Biochemist: Which surface of the thioredoxin-like protein YdfQ, from Bacillaceae, does this nanobody cover?

The target is: MREFKQLTSIAMVKNFVQSHSLTFLFISRPDCSVCHGLFPQVQALMSHYPEIKPGHINADQVPETAGEFSVFTVPVLLLFVEGKEYLREARIVHLQLLDEKVGRIYKNVAG

The starting nanobody is: QVQLQESGGGLVQAGGSLRLSCTTSGFKRPVITLSWFRQAPGEEREFVGEIDVIEDSTRYADSVKGRFTISRDNAKNTFYLQMNSLKTEDTAVYYCARPRGLYFGGNYNEDYDPWGQGTQVTVSS

This is the structural model for those sequences.
């Protein structure tokens, strides 16, 4: 399973998205049971995409996330290419559809 | 170092066609968004059009819509600007530039880096 970088401040989050060509953000809260069930499955999915740099945000720890990414509930999954958001899944996440969407983007940008 | 280089400019009669190329080099990954600009003598630089190959979308300035088409080659290192039904008003130096969407303060800021050096297109009557 892929280890996700723990992003503990908005400055870390911005630097993470800016510093890598492909970044994926998993945004959760500690009291989100759906997030707990989903996260291991997303970790497994990210193992198929080695060039994606995955990061995790605890929205309670980084409250600026709401303003920066328009995140008002959890879970939220974001994929950035060259600092631009190309994928957003929220609330109800369908892993097979997520894999298809991530795969399409990955095919276009990974070498 | 990363570079964009335009080619294919020249002299063409009104009503004619010309295809410009923008070759990308030195990039770690394929360039996925590219914009074309032009600048006529004494005028400000003007947006012509843009392609985003992930979204499979193009957009164009009203002045060129329906006449100009942007595409990328299969090798993912060259973008084209196909210019049809050319008018004398299309005379300009044409530039390609890569958008650098920077995510700051909850807003997406459009900026361009790098820029090509430009290629002259002259449309005669």
């Amino acid at each position: 399973m892929r280890e996700f970088k723990q992003l503990t401040s908005i400055a870390m989050v911005k630097n993470f998205v800016q510093s890598h060509s492909l970044t994926f953000l998993f945004i959760s809260r500690p009291d989100c049971s759906v997030c707990h069930g989903l996260f291991p499955q997303v970790q497994a999915l990210m193992s198929h995409y080695p060039e994606i740099k995955p990061g995790h945000i605890n929205a309670d720890q980084v409250p600026e996330t709401a303003g920066e990414f328009s995140v008002f509930t959890v879970p939220v999954l974001l994929l950035f290419v060259e600092g631009k958001e190309y994928l957003r899944e929220a609330r109800i996440v369908h892993l097979q559809l997520l894999d298809e969407k991530v795969g399409r983007i990955y095919k276009n940008v990974a070498g | 170092q990363v570079q964009l280089q335009e080619s294919g400019g020249g002299l063409v009669q009104a009503g004619g066609s010309l295809r410009l190329s923008c070759t990308t080099s030195g990039f770690k990954r394929p360039v996925i968004t590219l914009s074309w600009f032009r600048q006529a003598p004494g005028e400000e630089r003007e947006f012509v059009g843009e392609i985003d190959v992930i979204e499979d979308s193009t957009r164009y300035a009203d002045s060129v819509k329906g006449r100009f088409t942007i595409s990328r080659d299969n090798a993912k290192n060259t973008f084209y600007l196909q210019m049809n039904s050319l008018k004398t008003e299309d005379t300009a130096v044409y530039y390609c530039a890569r958008p650098r969407g920077l995510y700051f303060g909850g807003n997406y800021n459009e900026d361009y880096d790098p820029w090509g050096q430009g290629t002259q297109v002259t449309v005669s009557s």

Structural biologist: It covers the target's strands and turn from F80 to Y86, plus neighboring helices and loops. All structures and binding changes here are computed predictions, unconfirmed by measurement. Numbering runs sequentially along each chain, not by an antibody scheme.

Biochemist: In the binder's CDR3, G101 grazes target E82 and G83, and G105 grazes target E68. What does G101Q/G105A do?

Structural biologist: It is predicted to be harmless but no help, so the starting design stays. The variant cannot be placed reliably on the target, leaving no contacts to interpret.

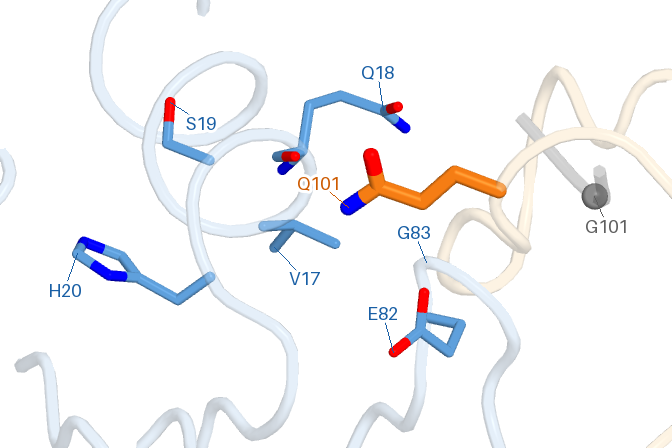
G101Q laid onto the earlier pose near target Q18, E82 and G83, with the old side chain gray, the new orange and target residues blue. Each close-up shows one of several predicted models, with close polar atoms joined by dashes; the text goes by what most predictions agree on, which may be fewer bonds.

Biochemist: What about G101F alone, at that same lightly touching glycine?

Structural biologist: That is computed to be favorable and becomes the best design so far. F101 rests against target G83 and K84, and its backbone hydrogen-bonds to target Q18. Binder Y108 also gains packing and a hydrogen bond with target E85. The ring probably fills space that glycine leaves empty, settling the loop.

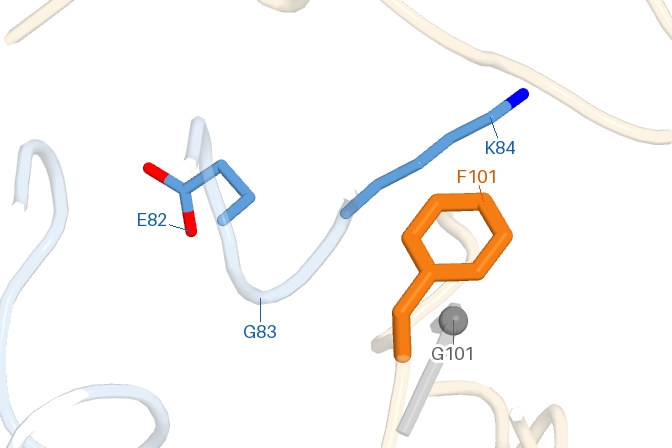
G101F with target E82, G83 and K84.

Biochemist: Y108, also in CDR3, now lies against target K84 and E85 and bonds to the latter's backbone. How does Y108N fare?

Structural biologist: It is predicted to be very harmful, and no dependable pose emerges. Asparagine presumably lacks the reach and broad face that let tyrosine make both kinds of contact.

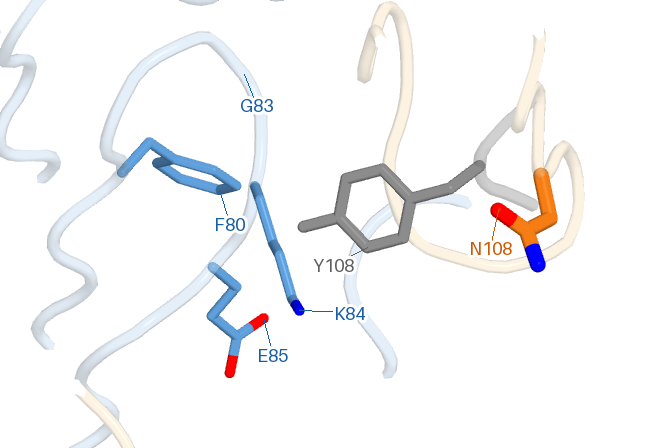
Y108N with target F80, G83, K84 and E85.

Biochemist: The backbone of binder G105 now hydrogen-bonds to target E68. What happens with G105T?

Structural biologist: The edit is computed to be unfavorable, so glycine stays. The binding geometry is uncertain, but a branched side chain may restrict the loop shape that permits that bond.

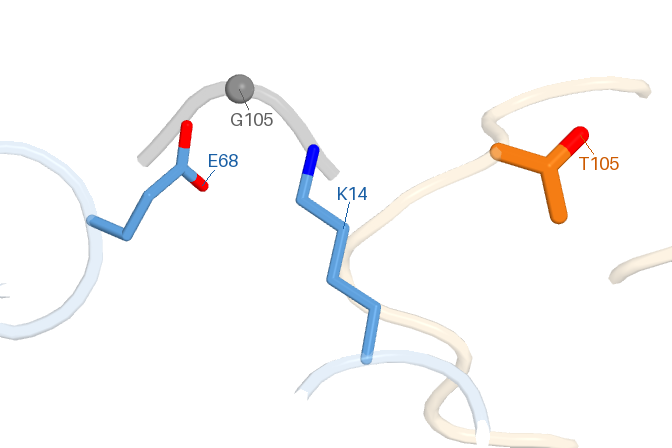
G105T laid onto the earlier pose near target K14 and E68.

Biochemist: R29 in CDR1 hydrogen-bonds to target S21, salt-bridges E51 and touches V109. Y103 in CDR3 contacts target E68 and F69, bonding to the E68 backbone. What about R29Y/Y103R?

Structural biologist: Together they are predicted to be helpful, and both are carried forward. Y29 lies against target S21, V109 and A110 and hydrogen-bonds to E51. Binder R103 keeps the backbone bond and the contact with target F69, adding a salt bridge to E68. Binder I54 gains target N108, while binder G105 loses its bond. Charge pairing and aromatic packing could both contribute, but neither edit is isolated.

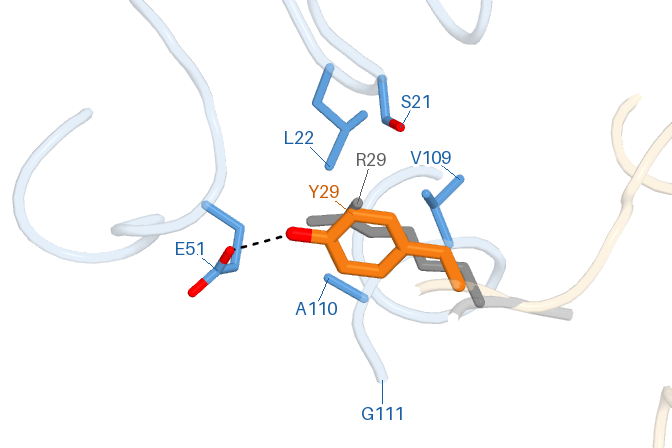
R29Y with target S21, E51, V109 and A110.

Biochemist: Suppose Y29N/F101W replaces that tyrosine and the phenylalanine contacting target Q18 and K84?

Structural biologist: This pair is predicted to be harmful and is dropped. N29 bonds to target S21 and touches V109, but loses A110 and E51. Binder W101 still meets target K84, without the Q18 bond. Binder K76 gains a bond to the target K107 backbone, while binder I54 leaves target N108. Either edit could be responsible.

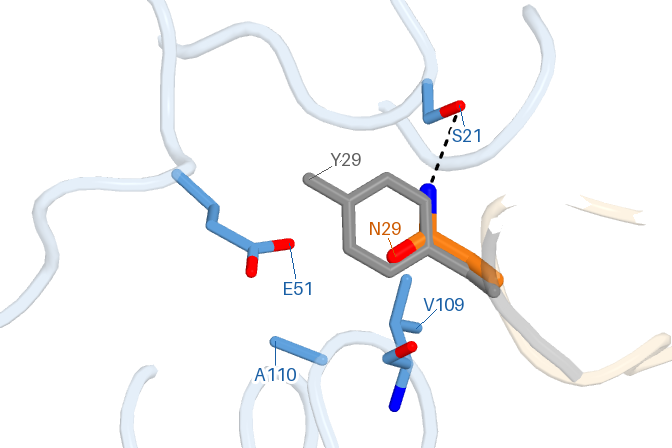
Y29N with target S21, E51, V109 and A110.

Biochemist: D52 in CDR2 salt-bridges target K84, and both touches and hydrogen-bonds Y86. What if it changes along with binder F101, in D52N/F101M?

Structural biologist: The variant is computed to be strongly unfavorable. N52 keeps only the hydrogen bond to target Y86, M101 shifts to target E82, and binder I54 loses target N108. New links from binder K76 and R98 to target K107 and E82, respectively, apparently cannot compensate. Losing the charge at 52 is a plausible cause, though the edits are confounded.

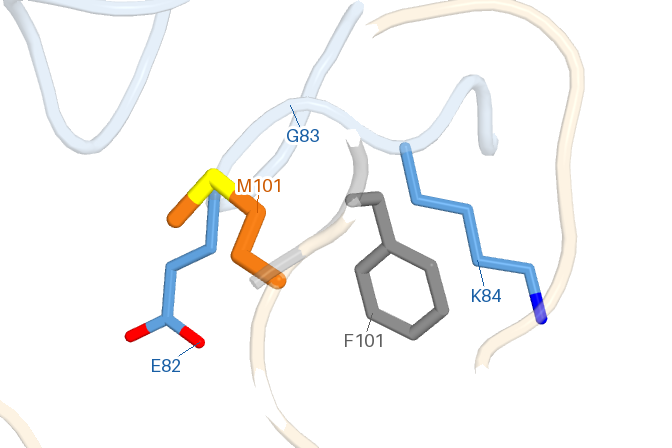
F101M with target E82, G83 and K84.

Biochemist: And Y29N by itself, replacing the ring against target S21, V109 and A110?

Structural biologist: Alone, it is predicted to be harmful. N29 hydrogen-bonds to target S21 and E51, but the packing disappears. Binder F101 loses its bond to target Q18, while binder K76 gains one to target K107. Hydrogen bonds seem a poor substitute for the ring's surface.

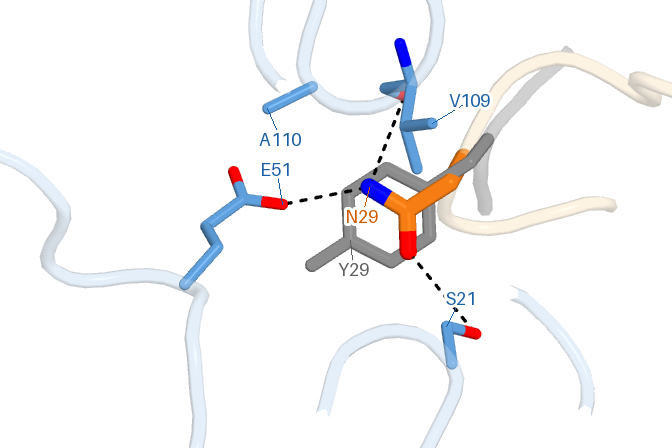
Y29N beside target S21, E51, V109 and A110.

Biochemist: G106 in CDR3 only brushes target G67 and E68. What does G106T do?

Structural biologist: It is computed to be neutral and is not kept. T106 makes no lasting target contact, which may be why it matters so little.

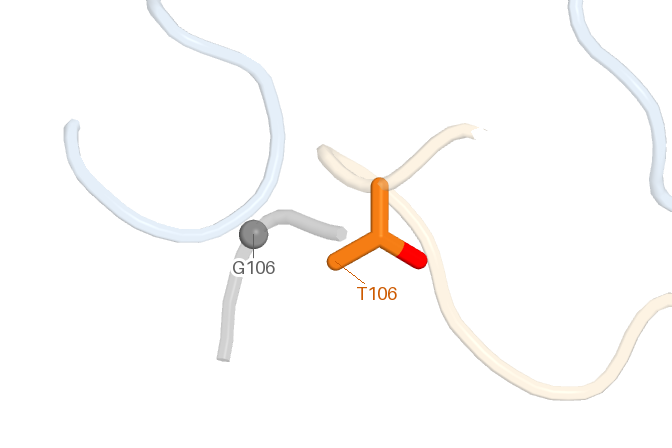
G106T, with the old binder laid onto the new pose and no target residue close enough to draw.

Biochemist: How about F101L/G106H, changing that glycine and the ring on target K84?

Structural biologist: That combination is predicted to be very harmful. L101 touches target E82 and K84 but loses the Q18 bond, and binder H106 hardly reaches target E68. Binder R98 pairs with target E82, while binder I54 loses target N108. Removing the ring may matter, but these contacts don't explain so large a drop or separate the edits.

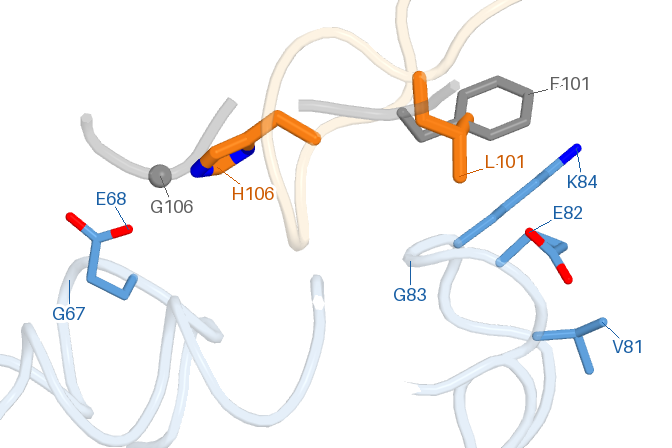
F101L/G106H with target G67, E68, E82 and K84.

Biochemist: I54 in CDR2 sits among target V81, Y86, I105 and N108. What comes of I54D?

Structural biologist: It is computed to be highly unfavorable, with no trustworthy pose. Burying a carboxylate in this largely nonpolar patch would probably strip away its water without supplying a charged partner.

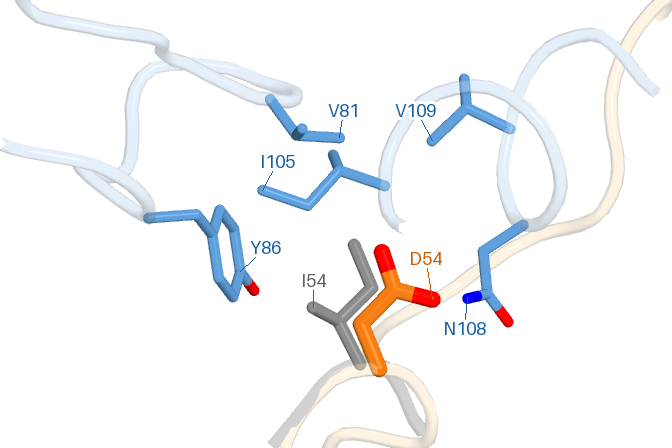
I54D laid onto the earlier pose near target V81, Y86, I105 and N108.

Biochemist: What does F101M do alone, given that phenylalanine contacts target K84 and Q18?

Structural biologist: It is predicted to be harmful. M101 still lies against target K84 but loses the Q18 bond, and binder I54 loses target N108. A rigid ring may position the loop better than a flexible chain. The drop is smaller than with D52N/F101M, suggesting that D52N carries its own cost.

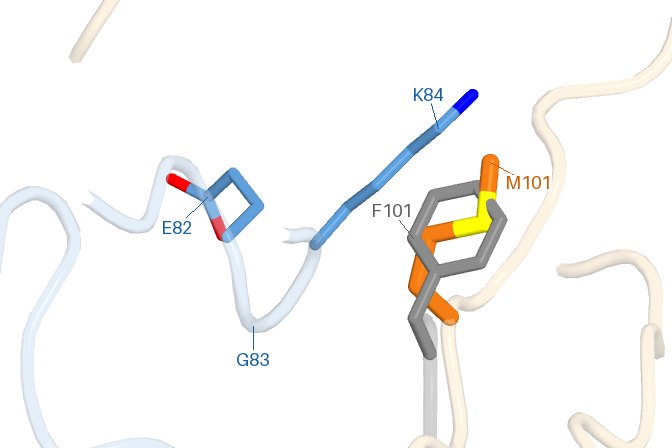
F101M beside target E82, G83 and K84.

Biochemist: And I54V, in the patch formed by target V81, Y86, I105 and N108?

Structural biologist: Removing that single carbon is computed to be strongly unfavorable. Of those four target residues, V54 keeps only Y86. New hydrogen bonds, from its backbone to target R104 and from binder K76 to target K107, don't rescue it. The patch appears to need reach as well as nonpolar character.

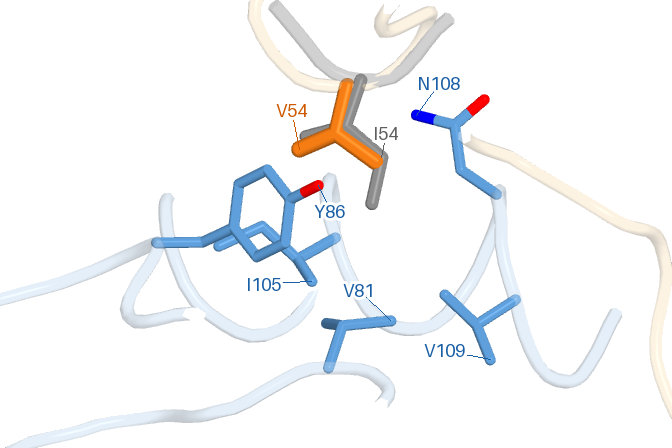
I54V with target V81, Y86, I105 and N108.

Biochemist: P30 in CDR1 skims target N108 and V109. How does P30R fare?

Structural biologist: It is predicted to be very helpful and joins the best design so far. R30 hydrogen-bonds to the backbone of target K107, and its own backbone bonds to that of target V109. Proline has no backbone NH, so replacing it may supply a donor, while arginine may suit the exposed carbonyls at this helix end.

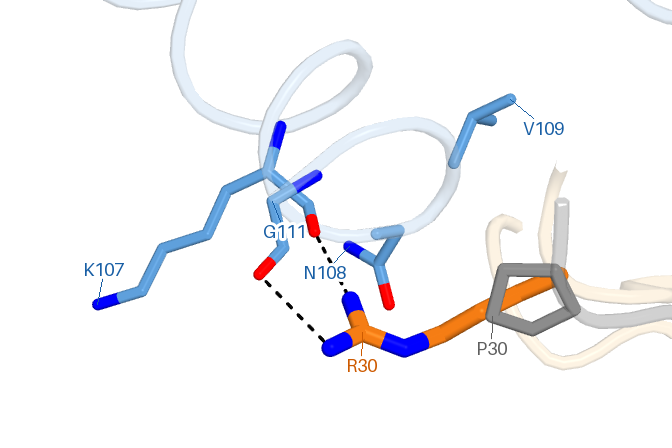
P30R with target K107, N108, V109 and G111.

Biochemist: Nearby, binder K28 makes only glancing contact with target E51. What about K28R?

Structural biologist: The edit is predicted to be harmless, without benefit, so lysine stays. R28 forms a salt bridge with target E51, but perhaps the pairing only repays the cost of displacing water.

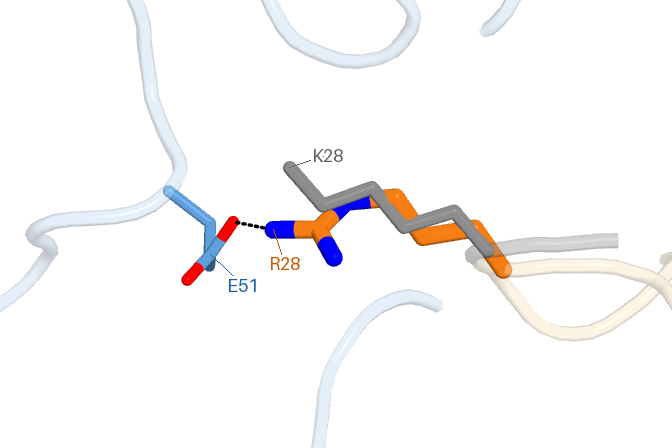
K28R with target E51.

Biochemist: Binder D52 still engages target K84 and Y86. What does D52L do?

Structural biologist: It is computed to be very unfavorable. L52 holds no stable target contact, although binder I32 picks up target V109. Leucine can form neither the salt bridge nor the side-chain hydrogen bond, which likely explains the loss.

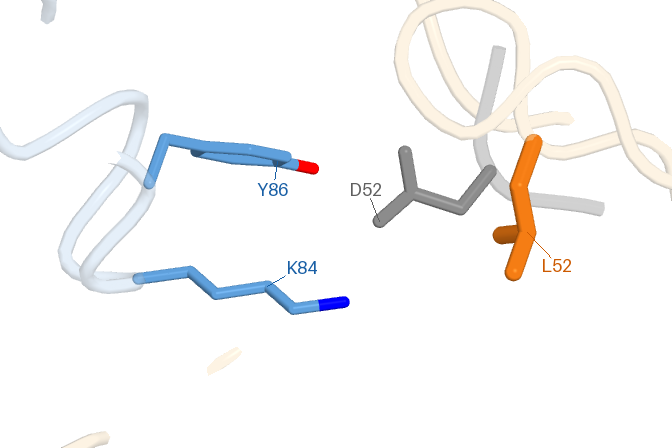
D52L with target K84 and Y86.

Biochemist: Which design is best overall?

Structural biologist: The one carrying R29Y/P30R/G101F/Y103R. It is computed to be far more favorable than the start, with a confidently modelled interface.

Its sequence is: QVQLQESGGGLVQAGGSLRLSCTTSGFKYRVITLSWFRQAPGEEREFVGEIDVIEDSTRYADSVKGRFTISRDNAKNTFYLQMNSLKTEDTAVYYCARPRFLRFGGNYNEDYDPWGQGTQVTVSS

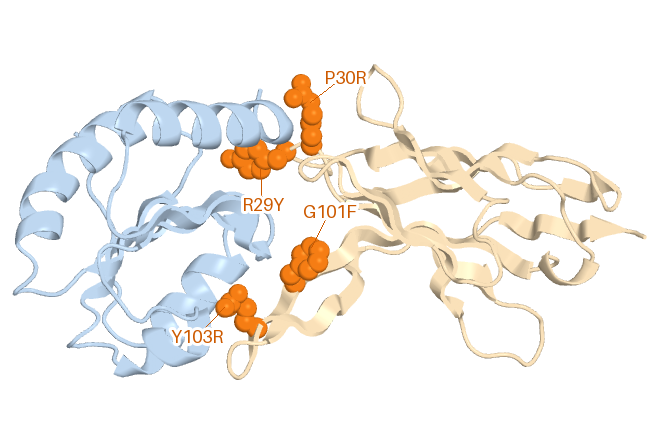
The whole final complex, with the target pale blue, the binder pale orange and side chains that differ from the start as orange spheres.

Biochemist: So what does this target want from a binder?

Structural biologist: The predictions favor a nonpolar center, with binder I54 and the unvaried I32 against target V81 and Y86. Beside it, they favor an acid at binder 52 for target K84 and Y86, and aromatic rings at binder 101 and 108 around target K84.

In CDR1, they favor tyrosine over asparagine at 29, and arginine over proline at 30, where it bonds to the target's backbone. Binder R103 complements target E68, though its benefit is seen only alongside Y29.

They argue against shortening or charging binder 54, removing the acid at 52, giving up the rings at 29, 101 or 108, and placing threonine at 105. An added salt bridge or hydrogen bond does not by itself ensure better predicted binding, especially when packing is lost in exchange.